Shaping an antibody Fv against a helix-turn-helix regulator

The target is a helix-turn-helix transcriptional regulator from Acidimicrobiia. Its site is a short polar loop with neighboring helices that carry both acidic and basic side chains. Every structure and binding verdict here comes from computation, with no experiment behind it.

Target sequence: MAKSDSPIGTSVEAHNEQRSARSHKFRETQERLRPFEEIARVVIMRRAELGLTQQELAERMSTTKSVVSRIESGQHRSGTDTLRRLAQALDGHAVIGFEFDSAQPTTPDLVRL

Starting Fv: VH: EVKLLESGPGLVQPSQTLSLTCTVSGFSLSDYVVSWVRQPPGKGLEWIAAIYVLDEKEYNSALKSRLSINRDTSKSQVFLKMNSLQTEDTAIYFCTRWDMPSGLFYWGPGTMVTVSS VL: DIQMTQSPPSLSASLGDKVTITCQASQDISNRLAWYQQKPGKAPRQLIRYASTLELGTPSRFSGSGSGRDFSFSISNVASEDIASYYCLQYDDGSTFGAGTKLEIK

Folding the sequences together gives this model.
Amino acid sequence: MAKSDSPIGTSVEAHNEQRSARSHKFRETQERLRPFEEIARVVIMRRAELGLTQQELAERMSTTKSVVSRIESGQHRSGTDTLRRLAQALDGHAVIGFEFDSAQPTTPDLVRL
Amino acid sequence: EVKLLESGPGLVQPSQTLSLTCTVSGFSLSDYVVSWVRQPPGKGLEWIAAIYVLDEKEYNSALKSRLSINRDTSKSQVFLKMNSLQTEDTAIYFCTRWDMPSGLFYWGPGTMVTVSS
Amino acid sequence: DIQMTQSPPSLSASLGDKVTITCQASQDISNRLAWYQQKPGKAPRQLIRYASTLELGTPSRFSGSGSGRDFSFSISNVASEDIASYYCLQYDDGSTFGAGTKLEIK
């Protein structure tokens, strides 16, 4: 009465290498999309605060519900025109900022889009 | 004042390509959806295509393989092309401005296109 | 594409009648439905938006109702100037017109 040994040695090592490779590719993809995931969360929260459906937000933007759904998935890179229109539809304005490395902390330079 | 004006060839032959232009004034194409609607003589209205403010394009699925909508925002023009014309494509073609937030549509006067040998 | 089934294709009414036209959508379109009037030789005129909101200048004897998939348009106290074709338009996903209803006065 014995359980068969799993192929821990060879199988575990090979499995870990495959997992590690997929993990690196996944992290690289996540890093490129992270700002848009953060934007998506802000958009979802602000839309909810205003009591708007995705369809109503799309109508304010003169675009399709599909576009809004893609933005809110966090899996789509939005351009500056999209961000400007999105902010206006959410009763706001889009800004971009630059923060430069320095010996002293500075506030970001903000520009309205 | 919002205005839309369609222009096109009037008479075309079967199998040729239709090219229509909608010239707009009183608003920016960057801010409003423009669509095309047609009406064959004695028949109903048929939506054909739209171009949205973020340059998204939608087509009537039955016509999609023959249609192309584009715009030149700086010239205030929207273009419709329809390939492989048939006599059933004879219609008045209208462009419209859709103000999505308000649900209002503004219509041009339409231009007649006749497809005949 | 969303299909819009409009009924009836034609109506004959007497002055003062109430008439009702219906549109049925192939899927839920919420309230994204407009009603149009088109008089012979003229461009269509929008009468109602969002299923029930009358456009500025639309006489109060016109009305619309419904949501989801089933919509109605009514004219109470039909007048001679109401001779026209009437169309519903869904604008929830793309746009689709109903086939139209011709109204004639007896």

HC and LC mark the binder's heavy and light chains, each numbered sequentially, and residues with neither mark belong to the target. The loop, Ser62 to Thr64, faces mainly HC CDR-H2. Gln55, Glu59 and Arg60 lie in the helix before it, Val67 just after it, and Thr82 and Arg85 in a later helix. Each trial is compared with the working design, the best one so far.

What happens with glutamine in place of HC Tyr52 and arginine in place of LC Tyr50? The pair is predicted to be strongly deleterious, and no reliable binding pose emerges. HC Tyr52 lies against Thr63 and Thr64, while LC Tyr50 has no consistent contact. Losing the ring's flat surface is a plausible cause, though the new arginine may contribute.

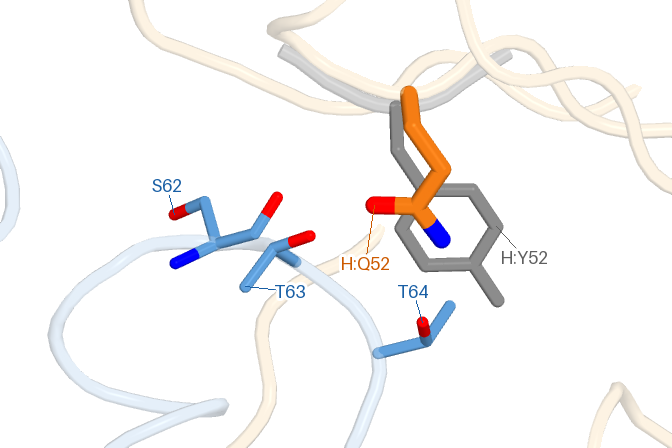
Glutamine in place of HC Tyr52, overlaid on the earlier pose near Ser62, Thr63 and Thr64, with the old side chain gray, the new one orange and target residues blue. Here and below, any dashes link polar atoms that lie close in one sampled model; a bond that most other predictions lack is treated as absent in the text.

How does the Fv fare with glutamine in place of HC Asp31 and tyrosine in place of LC Arg32? The prediction is strongly deleterious, with the complex left uncertain. The original residues form salt bridges, HC Asp31 with Arg85 and LC Arg32 with Glu59. Uncharged replacements can make neither, which probably unmoors both sides of the site.

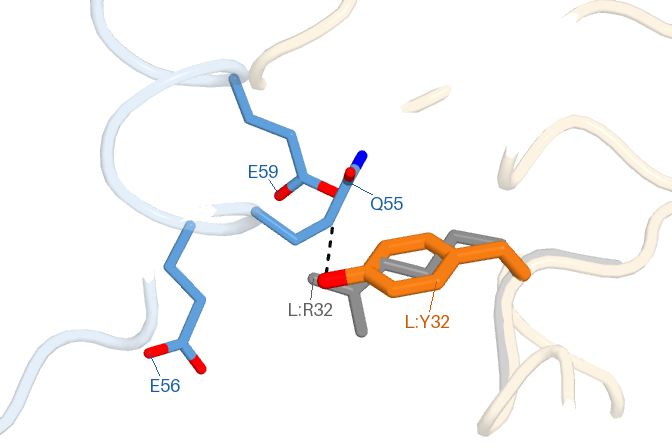
Tyrosine in place of LC Arg32, with Gln55, Glu56 and Glu59.

What about phenylalanine in place of HC Ser30 and tryptophan in place of HC Tyr52? These mutations are also predicted to be highly deleterious, and the Fv cannot be placed with confidence. HC Ser30 hydrogen-bonds to Arg85 through its backbone, and HC Tyr52 already covers the loop threonines. Either larger side chain may crowd its surroundings.

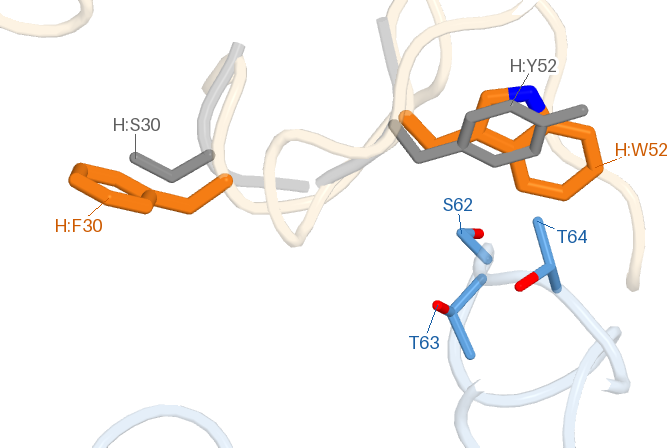
Tryptophan in place of HC Tyr52 and phenylalanine in place of HC Ser30, with Ser62, Thr63 and Thr64.

What follows from asparagine in place of HC Met100 and histidine in place of HC Pro101? A strongly deleterious effect is predicted, with no dependable pose. In CDR-H3, the methionine rests on Glu59 and Ser62, and the proline on Glu59 and Arg60. Polar replacements may fit this surface less well, and removing proline may loosen the CDR.

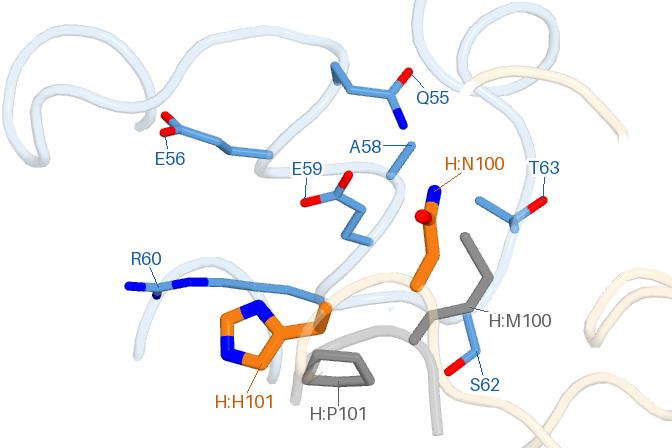
Asparagine in place of HC Met100 and histidine in place of HC Pro101, overlaid on the earlier pose near Glu59, Arg60 and Ser62.

And threonine in place of both HC Ser30 and HC Met100? This is predicted to be severely deleterious, again without a settled pose. Threonine keeps the backbone that HC Ser30 offers Arg85, but may be too short to reach Glu59 and Ser62 as methionine does.

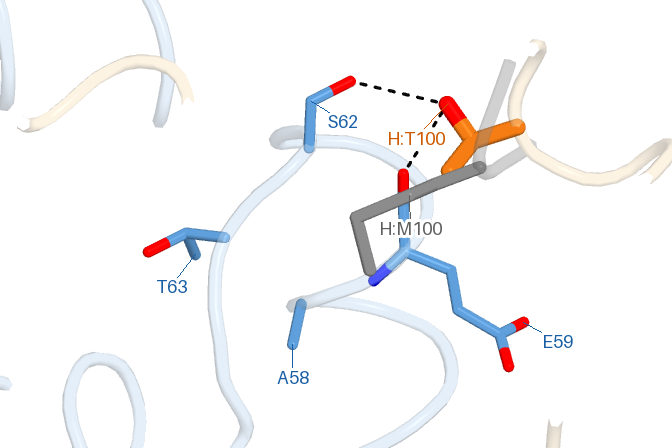
Threonine in place of HC Met100, with Ala58, Glu59, Ser62 and Thr63.

What do isoleucine in place of HC Leu54 and lysine in place of LC Arg32 do? They are predicted to be strongly deleterious, and the docking becomes uncertain. HC Leu54 sits against Thr82, and LC Arg32 pairs with Glu59. Both swaps preserve the general chemistry, so shape or reach appears to matter at one position or both.

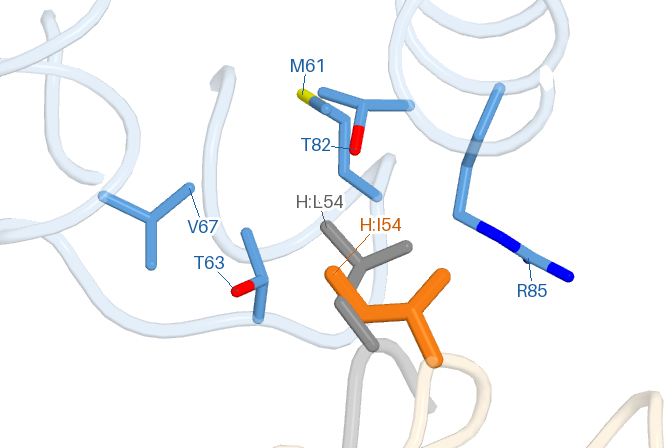
Isoleucine in place of HC Leu54, overlaid on the earlier pose near Thr63, Thr82 and Arg85.

What comes of aspartate in place of HC Leu54 and tyrosine in place of HC Glu58? The predicted effect is highly deleterious, with no trustworthy pose. Aspartate puts a charge where leucine meets Thr82, and tyrosine adds bulk where glutamate only grazes Thr64. Either could be responsible.

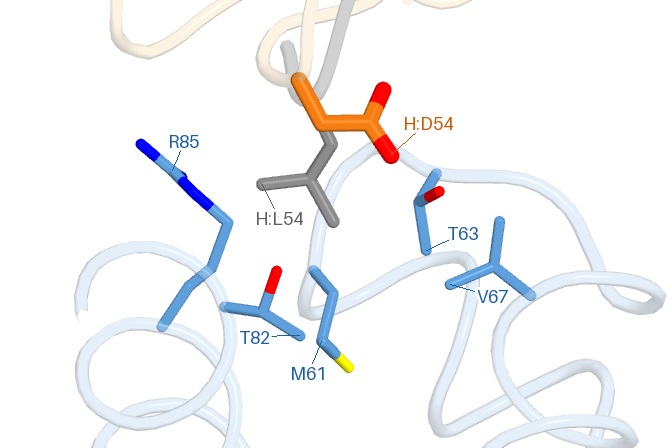
Aspartate in place of HC Leu54, overlaid on the earlier pose near Thr63, Thr82 and Arg85.

How about tryptophan in place of HC Tyr52 with glutamate in place of LC Asp92? This too is predicted to be strongly deleterious, leaving the pose unresolved. LC Asp92 only brushes Gln55. Tryptophan has now fared badly with different partners, which suggests that its larger ring fits poorly over Thr63 and Thr64.

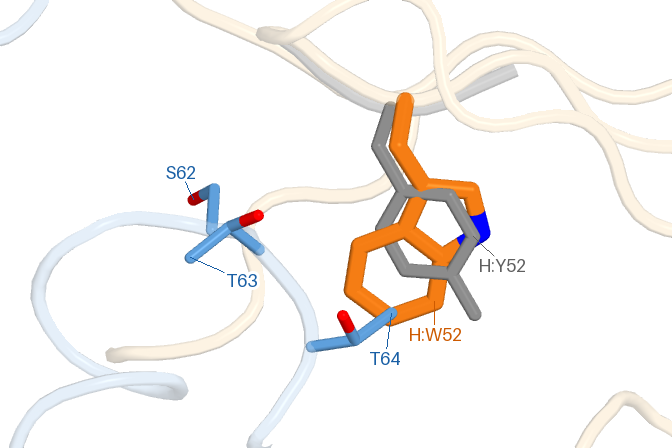
Tryptophan in place of HC Tyr52, with Ser62, Thr63 and Thr64.

What happens with aspartate in place of HC Glu56 and leucine in place of HC Glu58? The pair is predicted to be beneficial, and both mutations enter the working design. HC Glu56 hydrogen-bonds to Thr63 and leans on Val67. The shorter aspartate keeps these contacts and adds hydrogen bonds to the side chain and backbone of Thr64. HC Leu58 settles against Thr64, which glutamate hardly reached, and HC Leu54 now meets Thr63. A snugger fit around the threonines probably explains the gain.

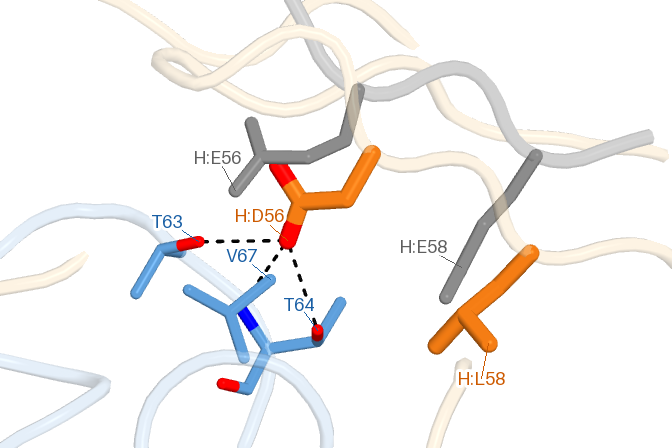
Aspartate in place of HC Glu56 and leucine in place of HC Glu58, with Thr63, Thr64 and Val67.

What about glutamate in place of HC Asp31 and lysine in place of HC Leu58? A beneficial effect is predicted, and both are carried forward. Glutamate keeps the salt bridge with Arg85, and lysine, whose long hydrocarbon stem can stand in for leucine, still lies against Thr64. These unchanged contacts do not explain the improvement.

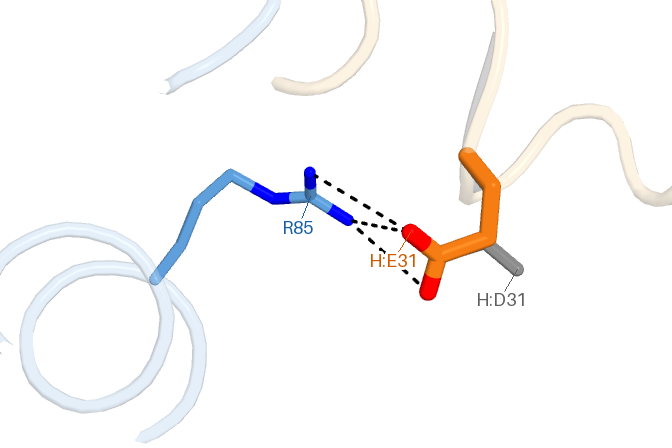
Glutamate in place of HC Asp31, with Arg85.

How do glycine in place of HC Met100 and isoleucine in place of HC Pro101 fare? They are predicted to be severely deleterious, and no convincing complex forms. Glycine removes the side chain covering Glu59 and Ser62. The proline only skims the target in the working design, so its loss may act through CDR shape.

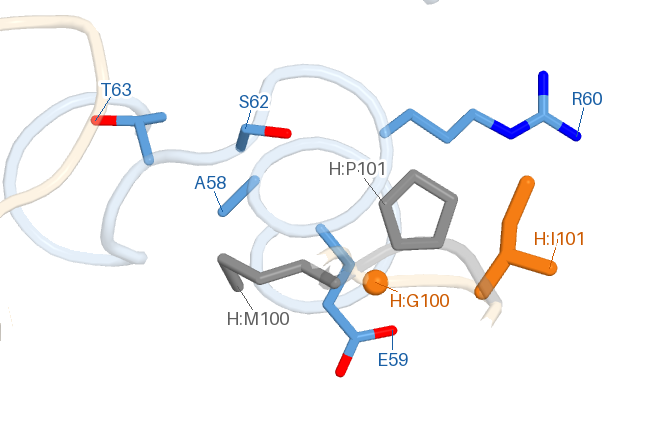
Glycine in place of HC Met100 and isoleucine in place of HC Pro101, with Glu59, Arg60 and Ser62.

What results from threonine in place of HC Ser30 and glycine in place of HC Pro101? The prediction is strongly deleterious. Threonine retains the backbone hydrogen bond to Arg85. Glycine grazes only Glu59, where proline also brushed Arg60 and Ser62, and LC Arg32 stops resting on Gln55. Such modest changes hardly account for the drop, though a more flexible CDR-H3 might.

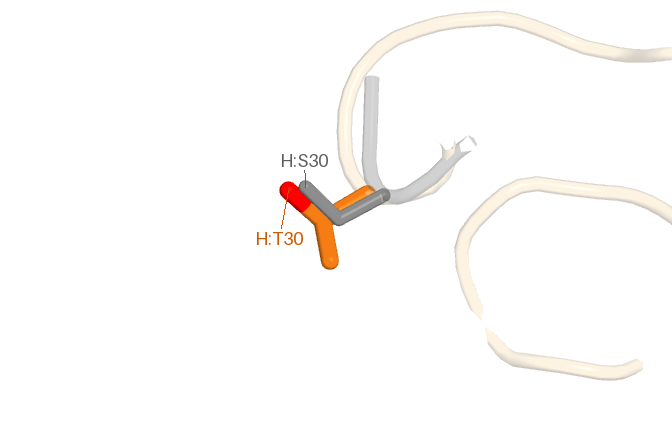
Threonine in place of HC Ser30, with no target residue near enough to be drawn.

And valine in place of HC Ser30 with isoleucine in place of HC Glu31? This pair is predicted to be highly deleterious, with the pose in doubt. Both original residues engage Arg85. Valine could still offer its backbone, but isoleucine cannot form a salt bridge, making the lost charge a likely contributor.

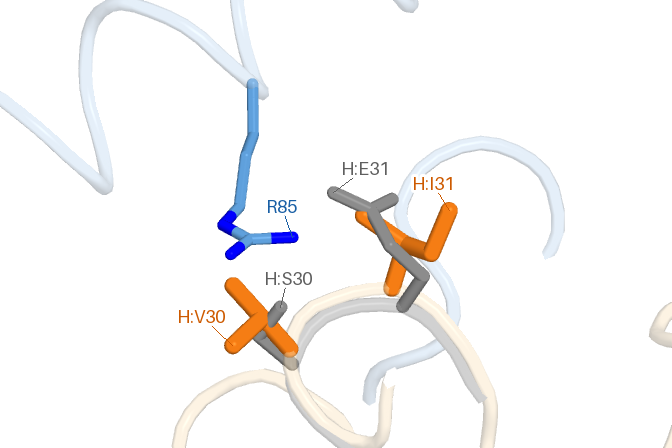
Isoleucine in place of HC Glu31 and valine in place of HC Ser30, with Arg85.

What do threonine in place of HC Leu54 and glycine in place of LC Asp92 bring? They are predicted to be deleterious. Threonine gains a hydrogen bond to Thr63 but gives up leucine's contact with Thr82, and HC Asp56 loses its bonds to Thr63 and the Thr64 backbone. Glycine preserves the backbone hydrogen bond that LC Asp92 now makes to Gln55, although LC Arg32 slips off that residue. The new bond apparently does not repay the losses.

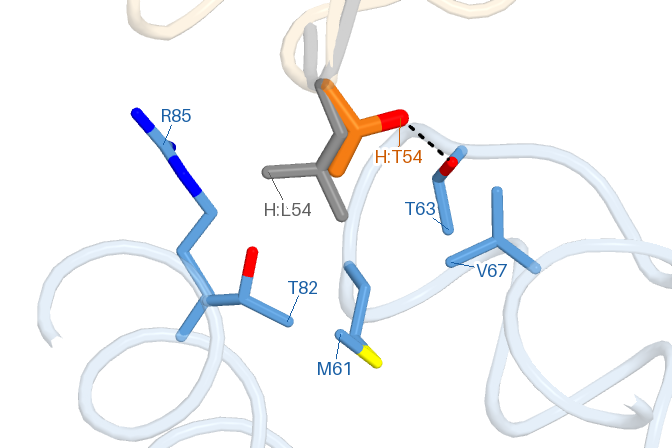
Threonine in place of HC Leu54, with Thr63, Val67 and Thr82.

What follows from leucine in place of HC Met100 and alanine in place of HC Pro101? A strongly deleterious effect is predicted. Leucine covers Glu59 and Ser62 as methionine did, while alanine just brushes Glu59. Elsewhere, HC Lys58 leaves Thr64 and LC Arg32 leaves Gln55, suggesting that altering CDR-H3 shifts how the whole Fv sits.

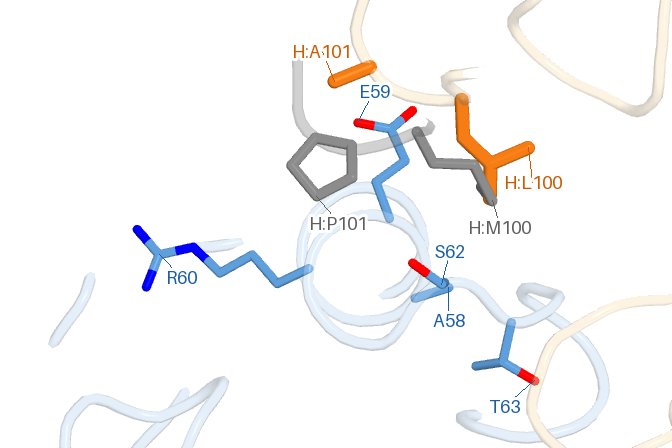
Leucine in place of HC Met100 and alanine in place of HC Pro101, with Glu59, Arg60 and Ser62.

How about leucine in place of LC Glu55 and isoleucine in place of LC Asp92? These are predicted to be beneficial, and the working design takes both. Isoleucine keeps the backbone hydrogen bond to Gln55 and adds side-chain contact with it. LC Arg32 no longer lies closely against Gln55 or Glu59 but keeps its salt bridge. LC position 55 has no lasting contact before or after. The added packing may help, as may shedding negative charge opposite an acidic helix, but neither mutation is tested alone.

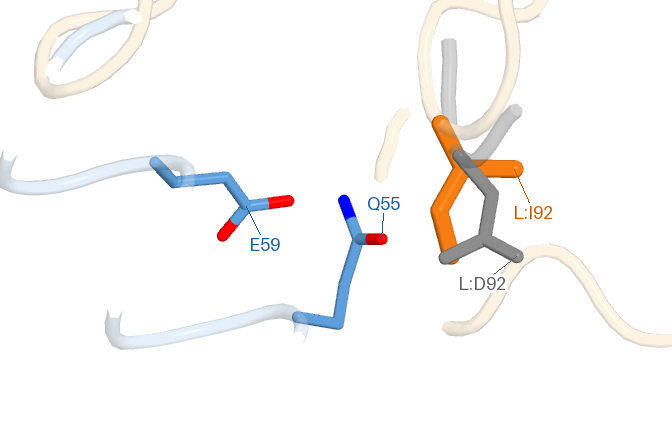
Isoleucine in place of LC Asp92, with Gln55 and Glu59.

What happens with alanine in place of HC Val33 and lysine in place of HC Leu54? The pair is predicted to be strongly deleterious. Alanine loses valine's contact with Ser62. Lysine forms a salt bridge with Asp81 and a hydrogen bond to Thr82, but leaves Thr63 and brings positive charge close to Arg85. Repulsion and lost packing probably outweigh the new bonds.

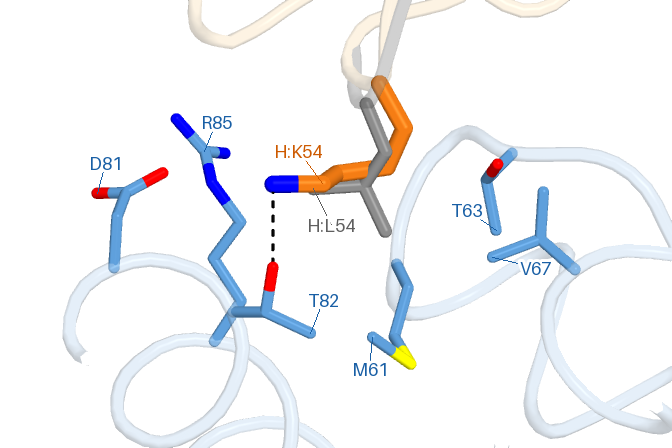
Lysine in place of HC Leu54, with Thr63, Asp81, Thr82 and Arg85.

The best design overall carries HC Glu31, HC Asp56, HC Lys58, LC Leu55 and LC Ile92. It is predicted to bind far better than the starting Fv, with a confidently modelled interface.

Final Fv: VH: EVKLLESGPGLVQPSQTLSLTCTVSGFSLSEYVVSWVRQPPGKGLEWIAAIYVLDDKKYNSALKSRLSINRDTSKSQVFLKMNSLQTEDTAIYFCTRWDMPSGLFYWGPGTMVTVSS VL: DIQMTQSPPSLSASLGDKVTITCQASQDISNRLAWYQQKPGKAPRQLIRYASTLLLGTPSRFSGSGSGRDFSFSISNVASEDIASYYCLQYIDGSTFGAGTKLEIK

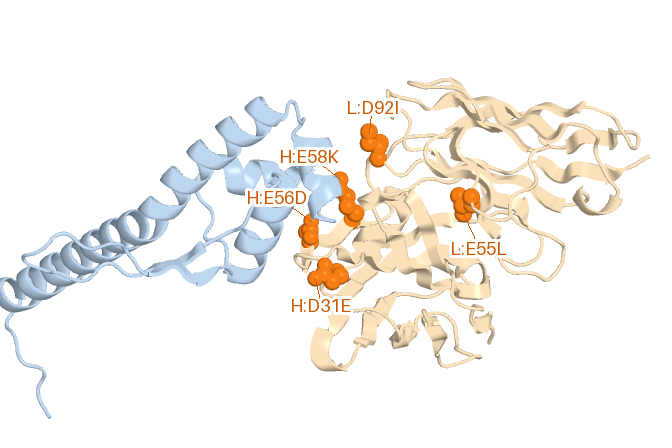
The final complex, with the target pale blue, the binder pale orange and side chains that differ from the start as orange spheres.

So what does this target want? The predictions favor a close fit around the Ser62 to Thr64 loop, flanked by complementary charges. HC Asp56 supplies a short hydrogen-bonding side chain for the threonines, with tyrosine at HC 52, leucine at HC 54 and lysine or leucine at HC 58 packed around them. HC Val33 and HC Met100 cover Ser62, and HC Val53 pairs with it backbone to backbone. Arg85 is best met by an acid at HC 31 and the backbone of HC Ser30, Glu59 by arginine at LC 32, and Gln55 by isoleucine at LC 92.

Since every trial pairs mutations, the cautions are inferences. The predictions argue against neutralizing either salt bridge, resizing HC Tyr52, making HC Leu54 polar or charged, and replacing HC Ser30, HC Met100 or HC Pro101, even though the proline makes little contact itself.